# Changing a minibinder against a DUF1858 protein

The target was a DUF1858 domain-containing protein from Alphaproteobacteria.

Target sequence: MREKPITLDMPVEEVMRYFPGTIGVFLRHRMHCVGCAIGPFHSVADAAHEYQLVAASLLEELREASGRPPADG

Starting binder: SRAAIRATLDEFERFIAAKKAEAGPDPELDELLDLATDLLKDIARETGDARETERRMNGLHHNVNLLVAANQ

Computed backbone of the complex, before any changes:
Amino acid sequence: MREKPITLDMPVEEVMRYFPGTIGVFLRHRMHCVGCAIGPFHSVADAAHEYQLVAASLLEELREASGRPPADG
Amino acid sequence: SRAAIRATLDEFERFIAAKKAEAGPDPELDELLDLATDLLKDIARETGDARETERRMNGLHHNVNLLVAANQ
């Protein structure tokens, strides 16, 4: 069913581009990577570390958001 | 300059208002769009740099477009 899982080493820019439903997760955590146009310098793990989140928990939030429709989900 | 930063923030606020109007009543989406605006304001305050603020606005602009499109 799922073709490509989000991983801890995946760049956050790529996560948002491939799985736009995840953008809300980054916004709710107020992560500045949402506005980073240049790039994939931060992975999911890097973002979790920078914002003092548990990496596995952030990954779970992102995977959940990627599999659900944003509006009527 | 401060004037350039203010112009960038004004431009982004107009863009967000247009996206809210395009999507219609959707409180959850509106909240996310407001968070994007607050984030750009935070970045502008932290950097104080017009070029960095514009660069970050362009990134947010891109991701807001993705968010709104996915909301359909």
């Amino acid at each position: 069913m799922r073709e490509k899982p989000i991983t801890l080493d995946m760049p956050v820019e790529e996560v948002m581009r491939y799985f736009p439903g995840t953008i809300g997760v980054f916004l709710r955590h107020r992560m500045h990577c949402v506005g980073c146009a240049i790039g994939p310098f931060h992975s999911v793990a890097d973002a979790a570390h920078e914002y003092q989140l548990v990496a596995a928990s952030l990954l779970e939030e992102l995977r959940e958001a990627s599999g659900r429709p944003p509006a009527d989900g | 300059s401060r004037a350039a930063i203010r112009a960038t923030l004004d431009e982004f606020e107009r863009f967000i208002a247009a996206k809210k109007a395009e999507a219609g009543p959707d409180p959850e989406l509106d909240e996310l769009l407001d968070l994007a605006t607050d984030l750009l304001k935070d970045i502008a305050r932290e950097t104080g740099d017009a070029r960095e603020t514009e660069r970050r606005m362009n990134g947010l602009h891109h991701n807001v477009n993705l968010l709104v499109a996915a909301n359909q």

All structures and outcomes were computed rather than measured, with each effect drawn from a comparison of predicted interfaces.

## D38A and L39F

With D38A and L39F on the binder's second helix, predicted affinity decreased, leaving the starting design as the incumbent. Binder Leu39 had rested against target His32 and Val34, and phenylalanine added target Met31. However, binder Asn63 lost its hydrogen bond to the target's Val34 backbone, suggesting that the ring shifted the fit. Position 38 had no stable contact in either form.

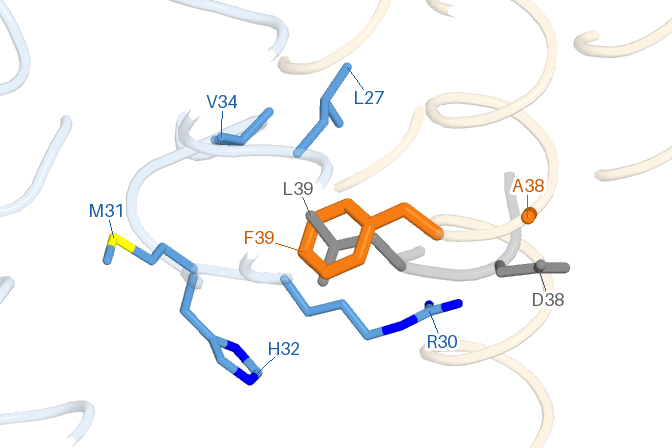
L39F and D38A near target Leu27 and Arg30 to His32, with old side chains gray, new ones orange and target residues blue. These views use one predicted model apiece and draw its polar contacts as dashes; the discussion ignores those that don't recur across predictions.

## A36L and L67M

The variant carrying A36L and L67M ranked lower. Binder Leu36 pressed on target Leu27, which alanine had only grazed, while position 67 stayed on target Ile23. Binder Leu32, Leu60 and Asn63 each lost a contact, perhaps outweighing gains around target Val34 and Cys36.

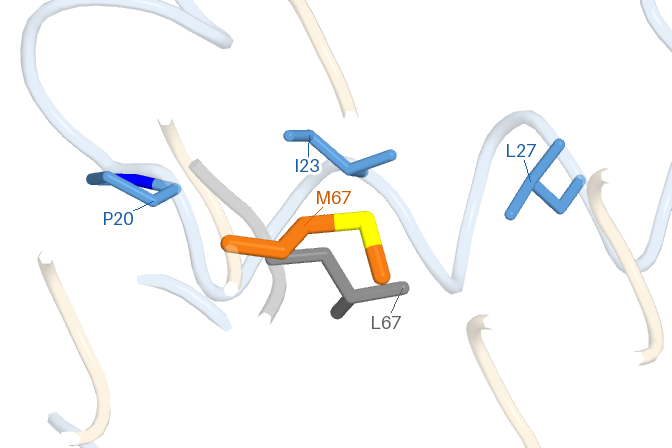
L67M beside target Pro20, Ile23 and Leu27.

## G59N and L67I

G59N and L67I, on the third helix, decreased predicted affinity. Binder Asn59 settled against target Gly35, and isoleucine preserved the contact with target Ile23. Covering a polar amide without a hydrogen-bond partner may have been costly.

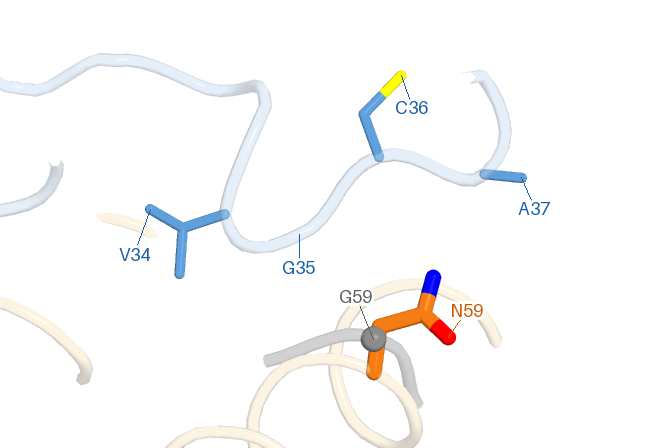
G59N near target Val34 to Ala37.

## A17E, L39F, L67I and A70D

Together, A17E, L39F, L67I and A70D ranked below the incumbent. Binder Phe39 reached more of the target than leucine had, but Asn63 on the third helix again lost its hydrogen bond. Binder Asp70 put a charge against nonpolar target Pro20, another possible cost. Position 67 kept its partner, and 17 had none.

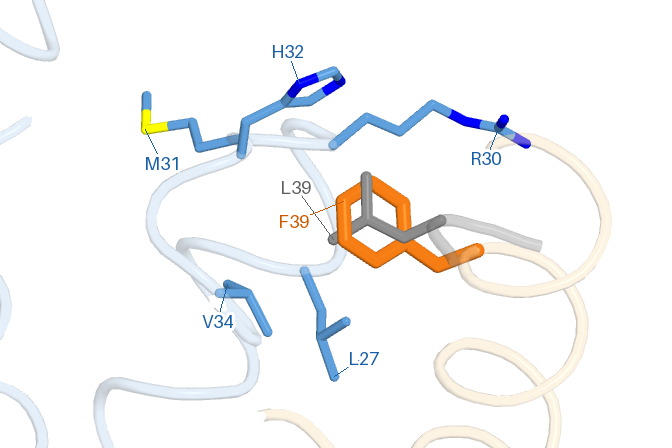
L39F among target Leu27, Arg30, Met31, His32 and Val34.

## L60E and A70L

Predicted affinity fell sharply with L60E and A70L, and the binder could not be placed reliably. Its Leu60 had covered target Val34 and Gly35, and its Ala70 had met target Pro20. Burying glutamate against valine was a plausible cause, though neither change was tested alone.

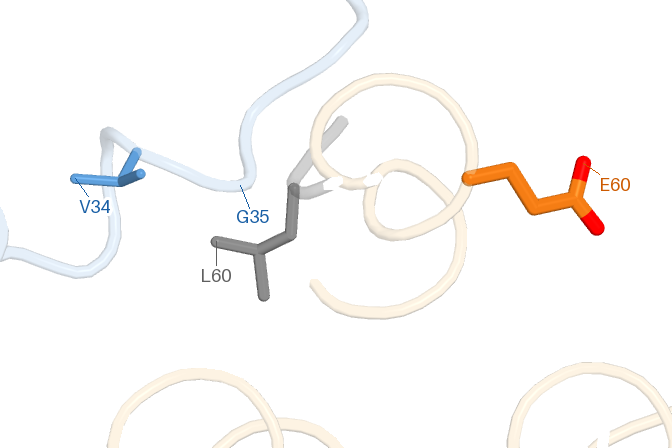
L60E near target Val34 and Gly35, overlaid on the earlier design's pose.

## E28Y and E46Q

E28Y and E46Q left the ranking essentially unchanged and were not kept. Both lay at the edge of the interface: binder Tyr28 only brushed target Arg28, and position 46 skimmed target His32 before and after.

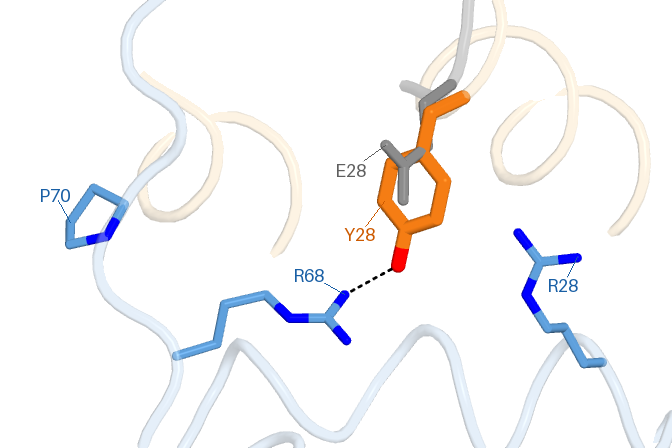
E28Y near target Arg28, Arg68 and Pro70.

## A7E and R55K

Predicted affinity held steady with A7E and R55K, so the incumbent stayed. Position 7, on the binder's first helix, made no lasting contact, and lysine at 55 touched target Gly35 as faintly as arginine had.

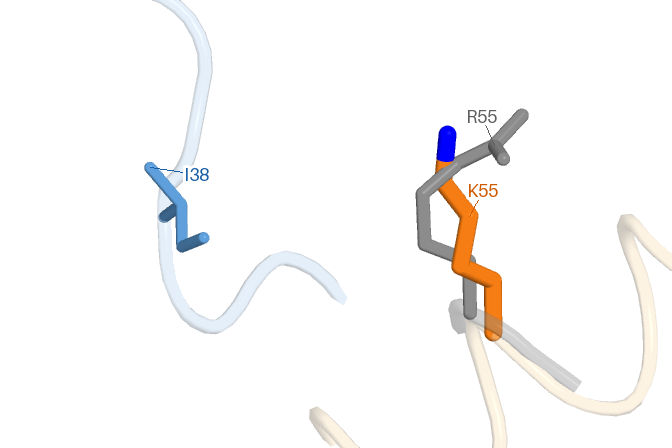
R55K with target Ile38.

## L32Q and I43L

The L32Q and I43L variant ranked level with the incumbent and was set aside. Binder Gln32 kept target Gly24 but gave up target Leu27 and Arg28, while position 43 still met target His32. The wider reach of binder Leu32 thus seemed dispensable here.

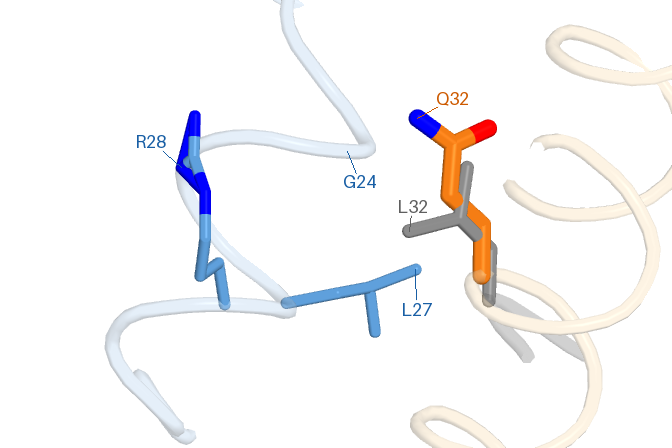
L32Q beside target Gly24, Leu27 and Arg28.

## G59W, N63Y, L66I and L67F

Combining G59W, N63Y, L66I and L67F lowered predicted affinity. The new rings reached target Ala37, Met16 and Leu27, respectively. Yet binder Tyr63 lacked asparagine's hydrogen bond to the target backbone, and binder Ile66 lost target Ile23. Extra bulk apparently could not replace a specific fit.

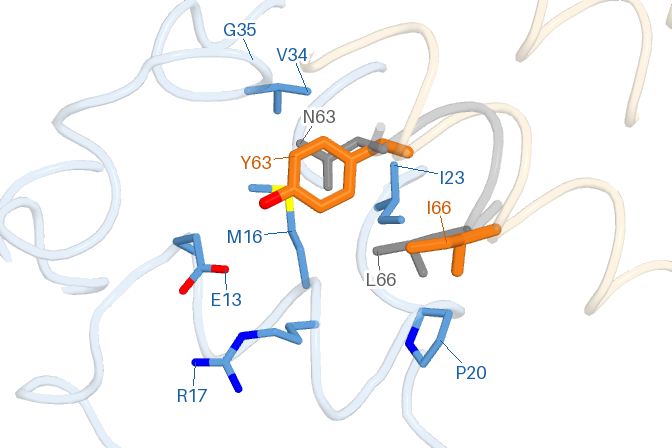
N63Y and L66I near target Met16, Pro20, Ile23 and Val34.

## R56F and L60I

R56F and L60I increased predicted affinity, and this variant became the incumbent. Binder Arg56 had hydrogen-bonded to the backbone of target His32, whereas phenylalanine lay across target His32, Gly35 and Cys36. A flat ring may suit the surface that glycine leaves open. Binder Ile60 retained target Val34 but not Gly35, and its share of the gain was not isolated.

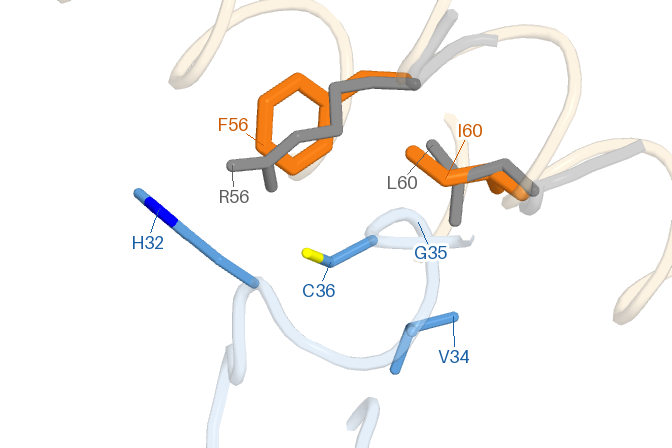
R56F and L60I beside target His32, Val34, Gly35 and Cys36.

## E28N, A36L, E46F and F56L

With E28N, A36L, E46F and F56L, the variant ranked far below the new incumbent. No dependable arrangement emerged, so its contacts could not be read. Of these positions, only 56 had been firmly engaged; losing its ring or crowding the surface at 36 and 46 might have contributed.

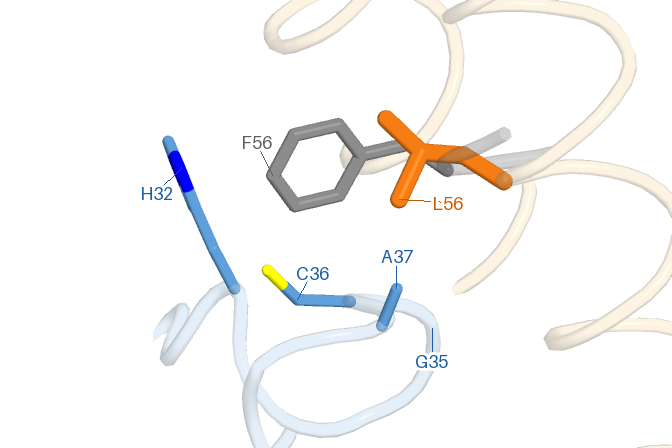
F56L near target His32, Gly35, Cys36 and Ala37.

## L35D, F56D, I60N and L66E

A large decrease in predicted affinity followed L35D, F56D, I60N and L66E, and the binder's placement became uncertain. Hydrophobic side chains that had covered target Leu27, His32 and Val34 were now charged or polar, and probably harder to take out of water.

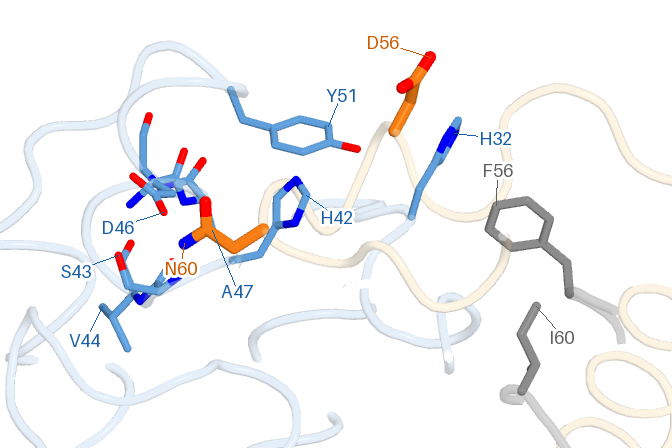
F56D and I60N overlaid on the earlier design's pose, with target residues including His32, His42 and Tyr51.

## E28Q, L39V, F56N and L67M

E28Q, L39V, F56N and L67M made little difference to the ranking and were not adopted. Binder Asn56 kept only target Gly35, Val39 exchanged target Met31 for His32, and position 28 stayed peripheral. Meanwhile, binder Met67 added target Leu27, and binder Asp38 formed a salt bridge with target Arg30. These gains may have offset the missing ring.

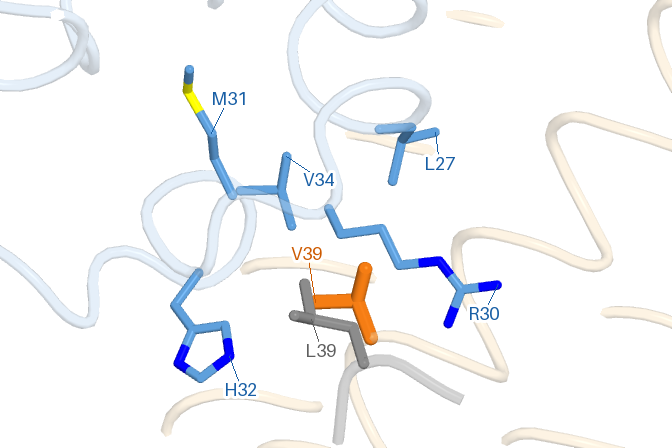
L39V among target Leu27, Arg30, Met31, His32 and Val34.

## A36G and F56I

The pairing of A36G and F56I ranked lower. Binder Ile56 met target Gly35 but missed His32 and Cys36, which the ring had covered. Position 36 still only grazed target Leu27, although glycine there could have loosened the helix.

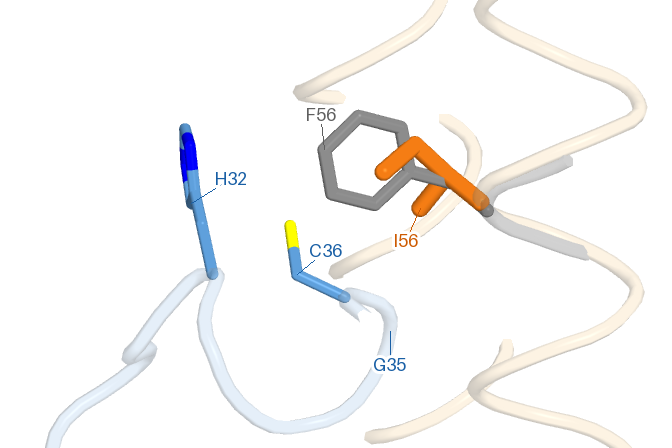
F56I beside target His32, Gly35 and Cys36.

## L32H and L35F

Predicted affinity decreased with L32H and L35F. Binder His32 lost leucine's contact with target Arg28, while binder Phe35 kept target Leu27 and Arg28. A turn along the helix, Leu39 slipped off target Met31 and Val34, hinting that the rings had displaced it.

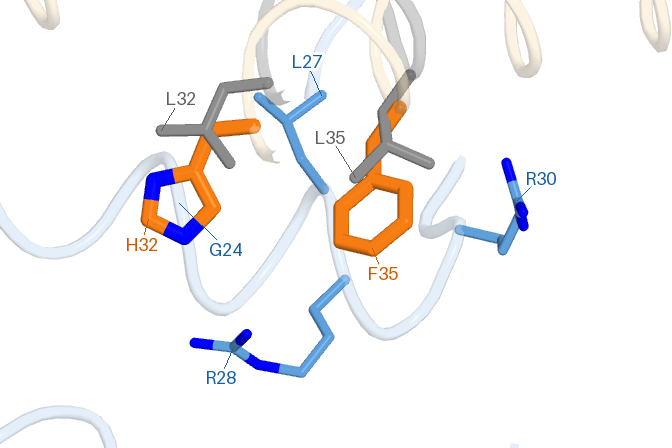
L35F and L32H near target Gly24, Leu27, Arg28 and Arg30.

## E46L, G59M, I60T and L66E

E46L, G59M, I60T and L66E gave a lower-ranking variant. Binder Met59 and Glu66 moved onto target Gly35 and Pro20, respectively, and position 46 remained marginal. But binder Thr60 scarcely reached target Val34, and binder Leu39 left it too, plausibly uncovering a hydrophobic spot.

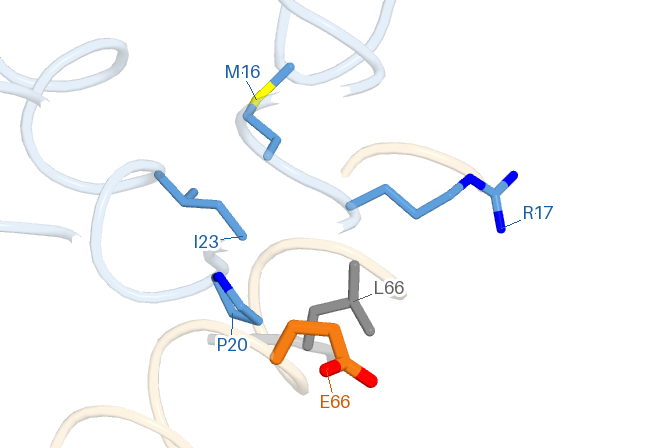
L66E near target Met16, Arg17, Pro20 and Ile23.

## A36M and L39M

After A36M and L39M, predicted affinity dropped steeply. Binder Met36 engaged target Leu27, and binder Met39 traded target Met31 for His32. Elsewhere, binder Leu32 lost target Arg28 and binder Phe56 lost target Cys36. Crowding was possible, but these modest shifts did not explain so large a fall.

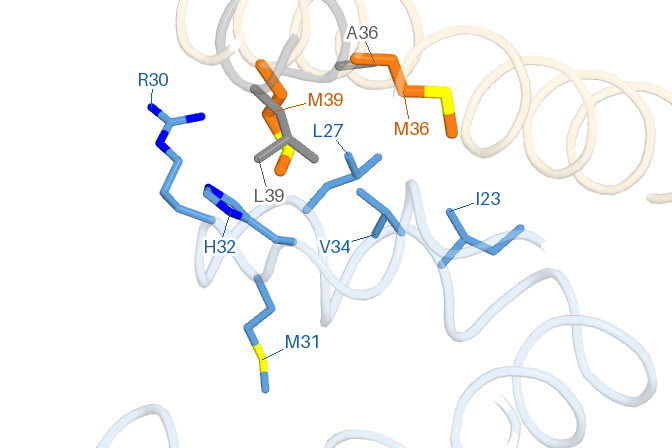
L39M and A36M near target Leu27, Arg30, Met31, His32 and Val34.

## D26N, D38S, I60L and H61M

The variant with D26N, D38S, I60L and H61M ranked higher and replaced the incumbent. Where binder Asp38 had lacked a steady partner, serine made hydrogen bonds to target Arg30, one involving backbone. The restored binder Leu60 stayed on target Val34, although binder Leu39 left it. Neither loop position 26 nor helix position 61 engaged the target. Serine's small hydroxyl side chain offered the most visible explanation, but no variant isolated it.

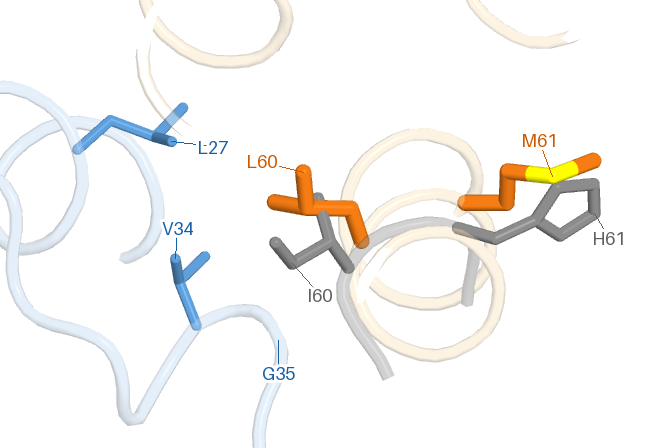
I60L and H61M near target Leu27, Val34 and Gly35.

## The design with D26N, D38S, R56F and H61M

This last incumbent was the best overall. It ranked far above the start, with a confidently predicted interface.

Final binder: SRAAIRATLDEFERFIAAKKAEAGPNPELDELLDLATSLLKDIARETGDARETERFMNGLMHNVNLLVAANQ

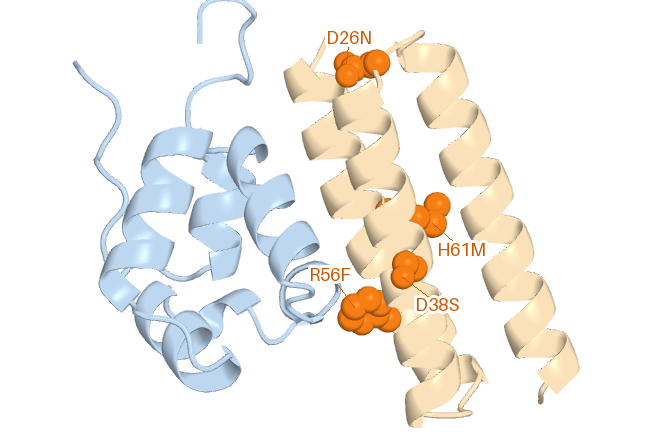
The whole final complex, with the target pale blue, the binder pale orange and side chains that differ from the start as orange spheres.

## What the target wanted from a binder

The predictions favored two largely hydrophobic helix faces with a few well-placed polar groups. Because changes came in groups, preferences at single positions remained inferences.

On the binder's third helix, they favored phenylalanine at 56 over target His32 and Gly35, leucine or isoleucine at 60 on target Val34, and asparagine at 63 bonding to that valine's backbone. Binder Leu66, Leu67 and Ala70 covered the patch formed by target Pro20 and Ile23.

On the second helix, they favored leucines at 32 and 35 around target Gly24, Leu27 and Arg28, with glutamine tolerated at 32, and branched aliphatic side chains at 39 and 43. Target Arg30 took polar partners, hydrogen-bonding with binder Ser38 and forming a salt bridge with binder Asp42.

The predictions disfavored variants with polar residues at 60, phenylalanine or methionine at 39, or replacements for the binder's small Ala36 and Gly59, even when larger side chains touched more of the target.